# Editing a nanobody against a Caedibacter UPF0102 protein

Target, UPF0102 protein BGO76_02070 from unclassified Caedibacter (possibly one domain): MQAERKGRWAERISRILLRLKGYQILATRYKTPVGEIDIIAKRRKILAIIEVKARSTQSLALESLGFSQQQRIQRAATWFLSKNPKLASLQVRFDIILVLPLRWNHLQNMWFIQNGD

Starting nanobody: QVQLVESGGGSVQAGGSLRLSCAASGNISNIDMYGWFRQAPGKEREGVAALITGDGSTYYADSVKGRFTVSLDNAKNTVYLQMNSLKPEDTALYYCAAYPNYLRVKKPTVPIKIYWGQGTQVTVSA

This is the structural model for those sequences.
Amino acid sequence: MQAERKGRWAERISRILLRLKGYQILATRYKTPVGEIDIIAKRRKILAIIEVKARSTQSLALESLGFSQQQRIQRAATWFLSKNPKLASLQVRFDIILVLPLRWNHLQNMWFIQNGD
Amino acid sequence: QVQLVESGGGSVQAGGSLRLSCAASGNISNIDMYGWFRQAPGKEREGVAALITGDGSTYYADSVKGRFTVSLDNAKNTVYLQMNSLKPEDTALYYCAAYPNYLRVKKPTVPIKIYWGQGTQVTVSA
Repeated sequence: MQAERKGRWAERISRILLRLKGYQILATRYKTPVGEIDIIAKRRKILAIIEVKARSTQSLALESLGFSQQQRIQRAATWFLSKNPKLASLQVRFDIILVLPLRWNHLQNMWFIQNGD
Repeated sequence: QVQLVESGGGSVQAGGSLRLSCAASGNISNIDMYGWFRQAPGKEREGVAALITGDGSTYYADSVKGRFTVSLDNAKNTVYLQMNSLKPEDTALYYCAAYPNYLRVKKPTVPIKIYWGQGTQVTVSA
């Protein structure tokens, strides 16, 4: 319940960040029989398959993405492309957006400004 | 390269059964998943069933659960879709797909290659 609210806030922040970086959001909380994806976004020739992690530290956020979850995300991405053949030529990239308490509460998206993408 | 050849389509009356086959050949050792998709005229392509090669897990669209069964014969490298209790709304062109295991790819920004068959028609009359 509290974790679900934090997850929804982290996903909302992630969508704002992606739009500021010029991404087009194609889907959110994309569910398939074979897996789920938090955000699917596109910029130029890149199809970004994005998992949003909201944890107390960066190491905890990265440790929570196990091999099994990576496989499910990958399978869901291929399912998405099978339904959207016009996107099949894009270069698929698997991204993680980290939403950390200190950066969110303390510096209001400083993480996004400093990435310099 | 992977080649997929579907067969077993045809016409059947509602309530009937068909079994589709998808023979896979070529470099198939790195296939993670096989899928069945269908497309009716004027509609978007939709997923029907999937099979994970590593553990045999199967997944189905809600519209076909309990009626369709996907299976793999490793000796023949052939994926089957057993379709029972067919309905007119199951009428579509059915496609087999094969998906490489992308977790073994060292370049994460390369295009995903999905291998498709040519399709086999299934027609279910009332």

Numbering is sequential along each chain, with no antibody scheme. All structures and binding effects here were computed, and none was measured in a lab.

The site centred on a target helix bearing Gln74, Arg75, Thr78, Trp79, Leu81 and Ser82, flanked by a strand (Gln91 to Arg93) and a loop (Pro33, Val34). The binder's CDR3 covered helix and strand, CDR1 and CDR2 met helix and loop, and framework residues also touched the helix. The starting design was the first running best.

## Asp32Trp

Asp32Trp was expected to lower affinity. The binder's Asp32, in CDR1, had formed a salt bridge with target Arg75, which a bulky, neutral indole cannot do. The variant had no reliable pose, so that explanation is an inference.

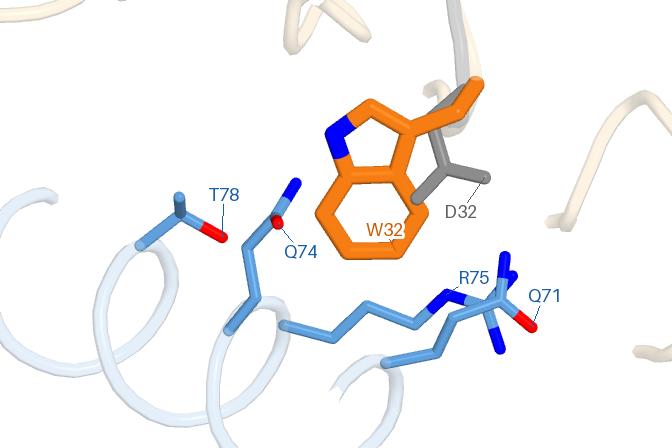
Asp32Trp overlaid on the earlier pose near Gln74 and Arg75, with the old side chain gray, the new one orange and target residues blue. These views use one predicted model apiece and draw its polar contacts as dashes; the text follows the consensus of the predictions, so the two can differ.

## Pro100Thr/Ile114Leu

Predicted engagement fell with Pro100Thr/Ile114Leu. In CDR3, Pro100 had grazed target Gln74, while Ile114 lay against Leu81 and Ser82. No dependable pose emerged, leaving open whether a looser backbone or a reshaped hydrophobic side chain was responsible.

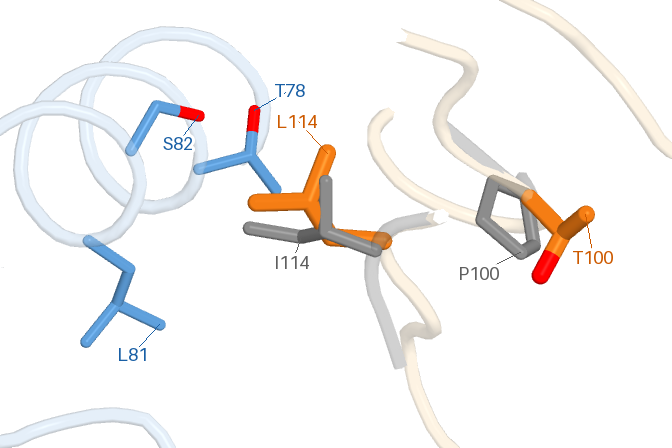
Pro100Thr/Ile114Leu overlaid on the earlier pose beside target Thr78, Leu81 and Ser82.

## Asp32Glu/Ala50Ile

The Asp32Glu/Ala50Ile variant was modelled to bind worse, and its placement was uncertain. Glutamate kept the charge for target Arg75 but lengthened the reach, while isoleucine added branched bulk where CDR2's Ala50 had met target Trp79. Either could have upset the fit.

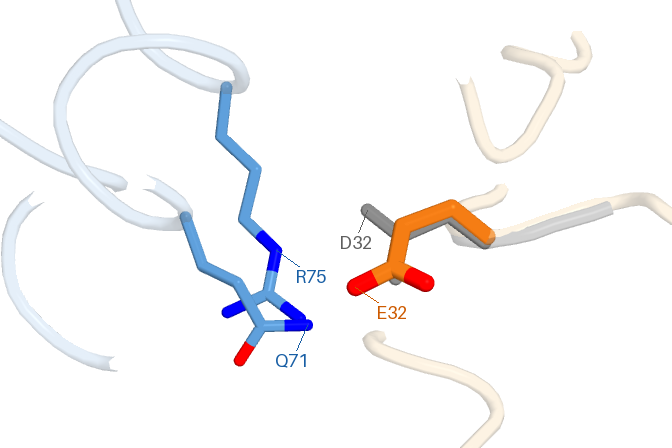
Asp32Glu overlaid on the earlier pose near target Gln71 and Arg75.

## Tyr102Arg

With Tyr102Arg, the predicted interaction held about steady, and the edit was not kept. CDR3's Tyr102 had rested on target Gln74 and Thr78, whereas arginine reached Ile113, Gln114 and Asn115. The binder's Leu103 lost target Gln70 and Gln71, so gains and losses may have cancelled.

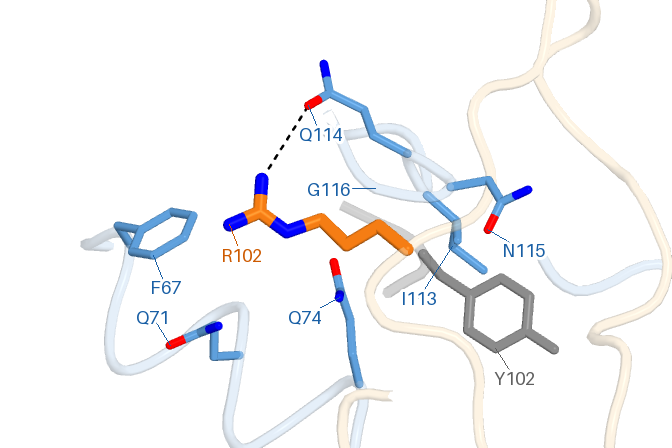
Tyr102Arg with target Gln74, Ile113, Gln114 and Asn115.

## Asp32Glu/Ile112Phe

Predicted affinity after Asp32Glu/Ile112Phe stood below the running best. CDR3's Ile112 had nestled among target Thr78, Leu81 and Val92, between helix and strand. A ring might crowd that space, but the pose was unreliable and the salt bridge to Arg75 was also edited, so blame was unclear.

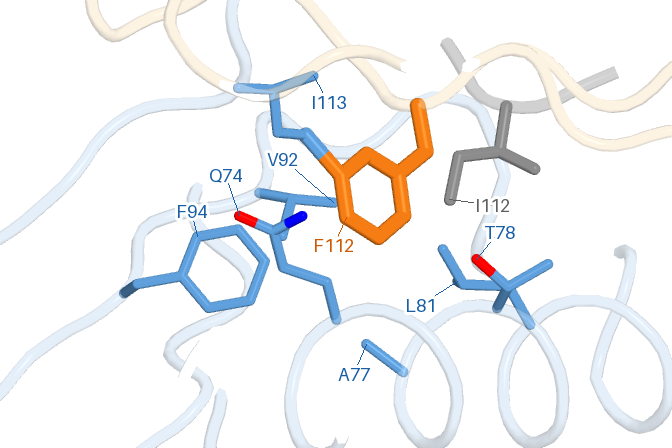
Ile112Phe among target Thr78, Leu81, Val92 and Phe94.

## Ile112Val

Ile112Val was expected to weaken binding, and gave no trustworthy pose. Valine is just one carbon smaller, which suggests that the largely hydrophobic patch of target Thr78, Leu81 and Val92 needed isoleucine's full reach.

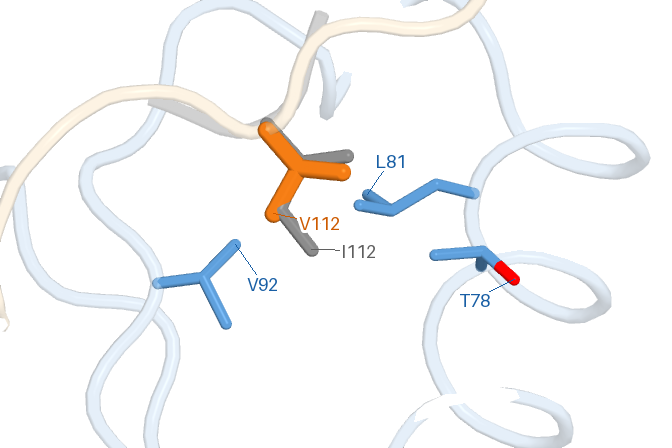
Ile112Val beside target Thr78, Leu81 and Val92.

## Tyr99Lys

The computed effect of Tyr99Lys was roughly neutral, and tyrosine stayed. CDR3's Tyr99 had leaned on target Thr78 and hydrogen-bonded to Ser82. Lysine instead bonded to Gln71 and Gln74 and lay along Arg75, apparently trading one polar anchor for another as neighbouring contacts shifted.

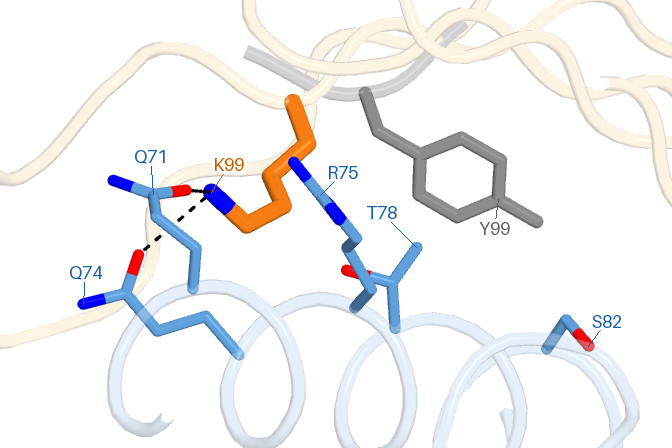
Tyr99Lys with target Gln71, Gln74, Arg75, Thr78 and Ser82.

## Asp32Ser

Here's the deal with Asp32Ser: it was predicted to bind worse, with no convincing pose. Small, polar serine fared poorly just as large tryptophan had, pointing to the lost negative charge opposite target Arg75 as the likely problem.

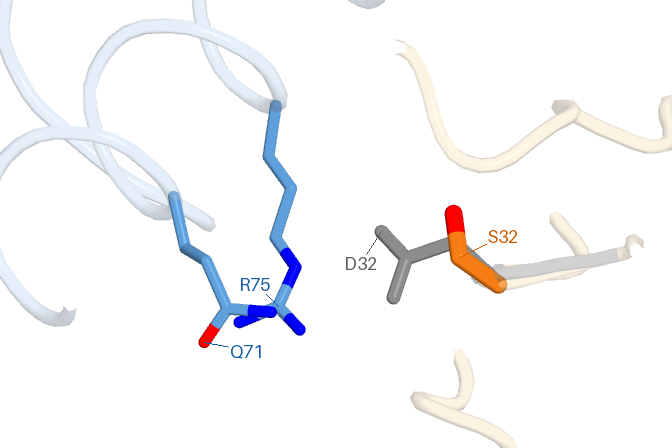
Asp32Ser overlaid on the earlier pose near target Gln71 and Arg75.

## Pro111Lys

Pro111Lys greatly reinforced the modelled interaction and became the running best. CDR3's Pro111 had touched target Gln91, while lysine lay against loop residue Ser89. The binder's Thr109 gained target Val92, and Tyr102 swapped its packing on Gln74 and Thr78 for a backbone hydrogen bond to Gln74. These changes hardly explain so large a gain, though removing proline's constraint may have let CDR3 settle better.

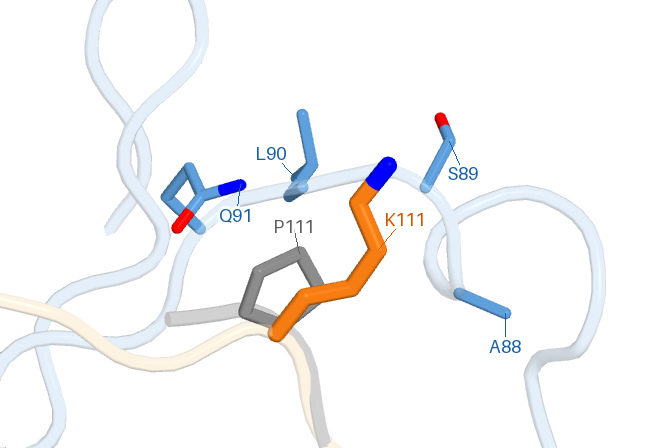
Pro111Lys near target Ser89 and Gln91, with the old binder overlaid on the new pose.

## Ala50Trp/Tyr102Thr

Predicted affinity after Ala50Trp/Tyr102Thr stood above the running best, and both edits were carried forward. Trp50 offered target Trp79 a broader surface than alanine had. Thr102 kept the backbone hydrogen bond to Gln74 and added one through its side chain. The binder's Asp32 also bonded to Gln74, while framework Phe37 moved from target Trp79 and Ser82 to Lys83. Neither edit was tested alone.

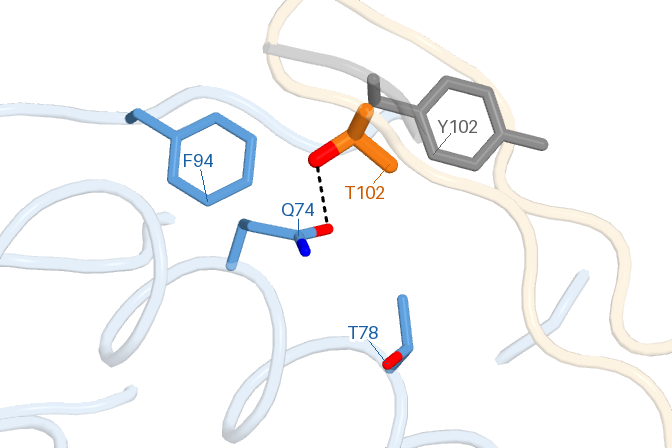
Tyr102Thr with target Gln74, Thr78 and Phe94.

## Tyr99His/Leu103Phe

Tyr99His/Leu103Phe was expected to lower affinity sharply. His99 preserved the Thr78 contact and Ser82 hydrogen bond. CDR3's Leu103 had fitted among target Phe67, Gln70, Gln71, Gln74 and Trp111, but phenylalanine reached only Gln74 and Ile113. Asp32 also lost its bond to Gln74. The vacated leucine site is a plausible cause, though it was not isolated.

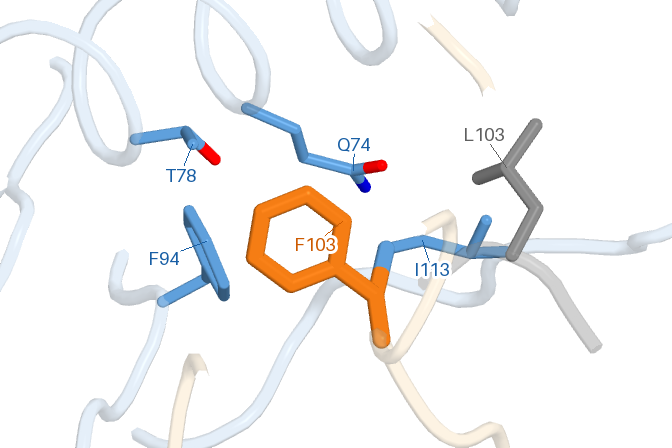
Leu103Phe near target Gln74 and Ile113, with the old binder overlaid on the new pose.

## Thr102Gln/Ile114Met

Computed engagement dropped far below the running best with Thr102Gln/Ile114Met. Gln102 kept only the backbone bond to target Gln74, and Asp32 lost its bond to that residue. Met114 touched Ser82 but not Thr78, where isoleucine had covered both. Longer, more flexible side chains may have suited these close contacts poorly.

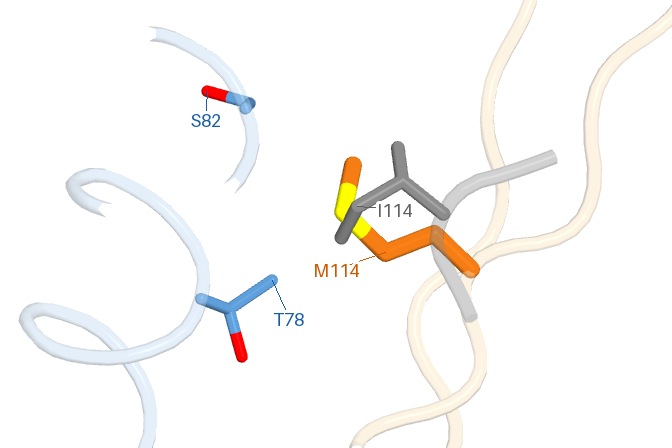
Ile114Met beside target Thr78 and Ser82.

## Lys107Gln

The Lys107Gln variant was predicted to bind about the same and was set aside. CDR3's Lys107 had only brushed target Phe112, and glutamine made no lasting contact, so the charge probably contributed little.

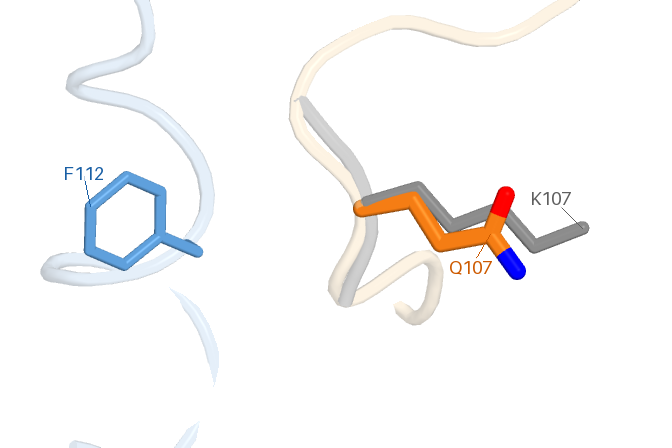
Lys107Gln near target Phe112.

## Thr53Val

Thr53Val left the modelled interaction essentially undisturbed and was not adopted. This CDR2 position had no consistent target contact before or after its hydroxyl became a methyl.

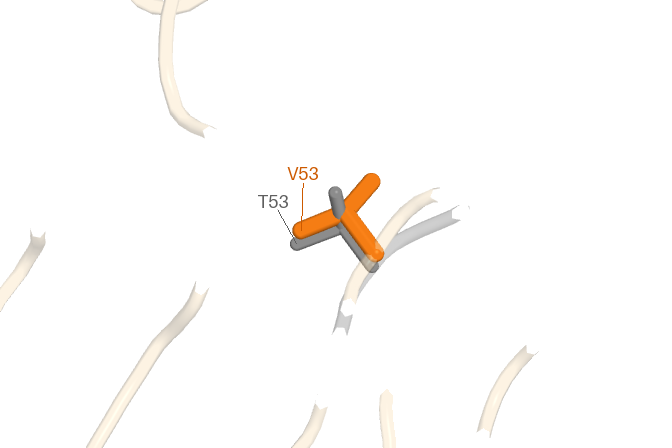
Thr53Val, with no target residue close enough to draw.

## Tyr99Leu

Predicted affinity after Tyr99Leu fell below the running best. Leucine still touched target Thr78 but could not hydrogen-bond to Ser82, and the binder's Ile114 and Trp116 lost contacts with the helix. Given lysine's neutral result on the starting design, this position seemed to favor a side chain able to hydrogen-bond.

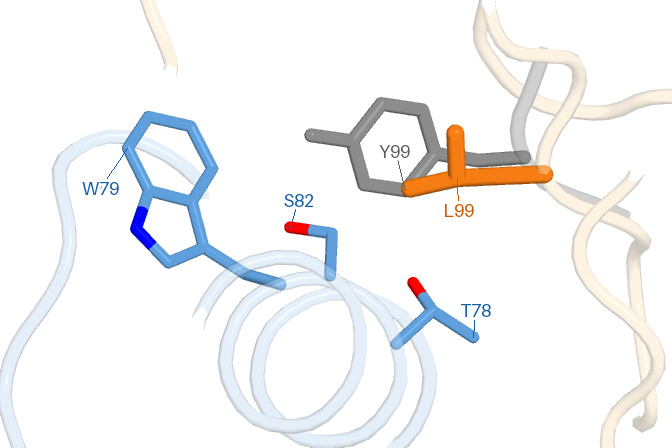
Tyr99Leu beside target Thr78, Trp79 and Ser82.

## Thr53Val/Val110Phe

Thr53Val/Val110Phe was expected to raise affinity and became the running best. Val53 again made no steady contact and had been neutral alone, so Phe110 in CDR3 probably supplied the gain. It kept valine's backbone-to-backbone hydrogen bond with target Val92, added a backbone bond to Gln91, and set its ring against Phe94. The binder's Pro108 gained target Asn109 and Phe112, while Thr109 gave up Gln91 and Val92.

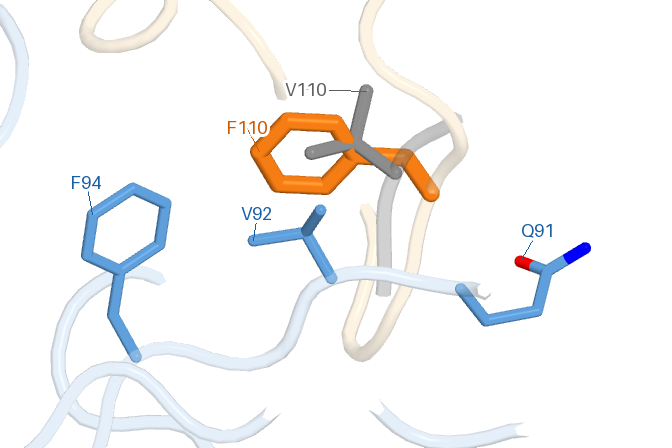
Val110Phe along target Gln91, Val92 and Phe94.

## Ile52Val/Leu103Tyr

Ile52Val/Leu103Tyr reduced predicted engagement. CDR2's Ile52 had pressed against target Arg75, whereas the shorter valine only skimmed it and Val34. Tyr103 left leucine's site around Phe67 and Trp111 and merely grazed Gln114 and Asn115. Both positions lost packing, so either could account for the decline.

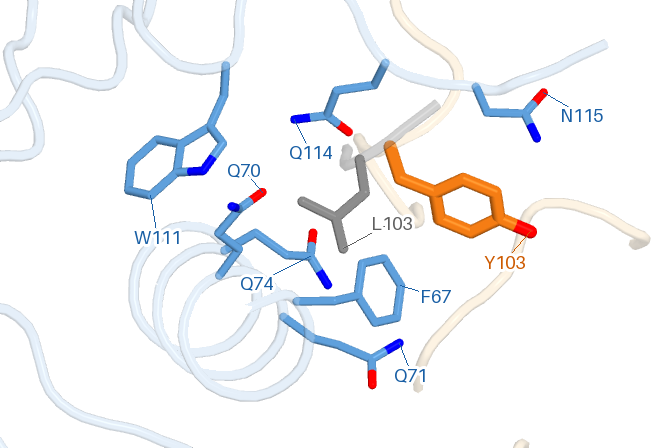
Leu103Tyr with target Phe67, Trp111, Gln114 and Asn115.

## Pro100Arg/Leu103Val

The Pro100Arg/Leu103Val variant was modelled to bind far worse, with no credible pose. Arginine put a long, charged chain where proline had lightly touched target Gln74 and Thr78, and valine may have been too short for leucine's site. Their effects could not be separated.

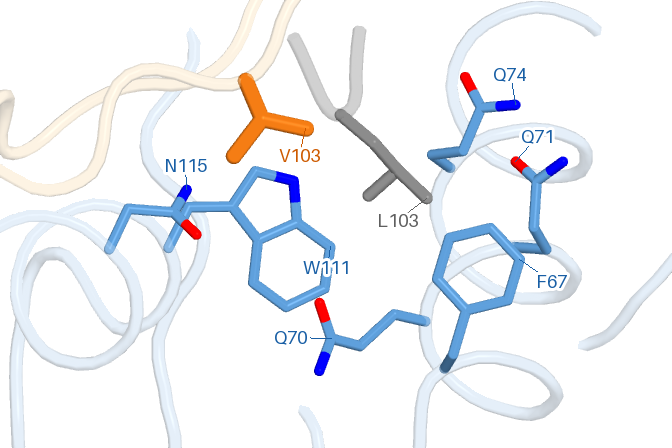
Leu103Val overlaid on the earlier pose among target Phe67, Gln70, Gln71, Gln74 and Trp111.

## The final design and what this target wants

The best design overall carried Ala50Trp/Thr53Val/Tyr102Thr/Val110Phe/Pro111Lys. It was predicted to bind far better than the start, with moderate confidence in its interface.

Final nanobody: QVQLVESGGGSVQAGGSLRLSCAASGNISNIDMYGWFRQAPGKEREGVAWLIVGDGSTYYADSVKGRFTVSLDNAKNTVYLQMNSLKPEDTALYYCAAYPNTLRVKKPTFKIKIYWGQGTQVTVSA

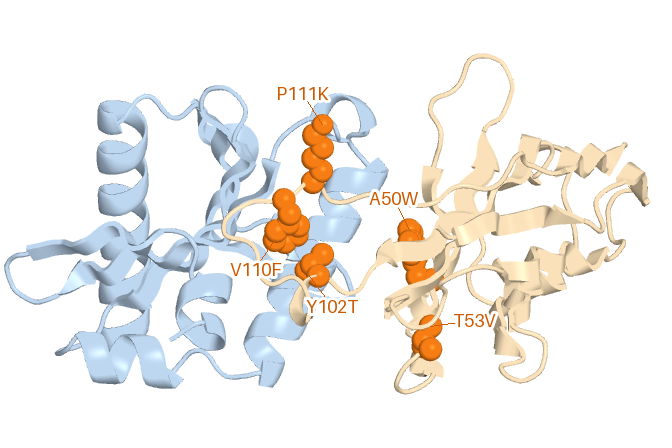
The whole final complex, with the target pale blue, the binder pale orange and changed side chains as orange spheres.

Along the target helix, the predictions favor aspartate at binder position 32 for Arg75, a hydrogen-bonding side chain such as tyrosine at 99 for Ser82, and isoleucine at 112 against Thr78, Leu81 and Val92. Trp50 against target Trp79 and Thr102 bonding to Gln74 were favored as a pair. Along the strand, they favor phenylalanine at binder position 110 against target Phe94, with lysine in place of proline at 111.

They disfavor removing the charge at binder position 32, shortening Ile112, or putting leucine at 99. Leu103, Ile114, Pro100 and Ile52 also look worth keeping, although they were only changed in paired edits; rings at 103 notably left leucine's site. Binder positions 53 and 107 appeared to matter little for the swaps tried.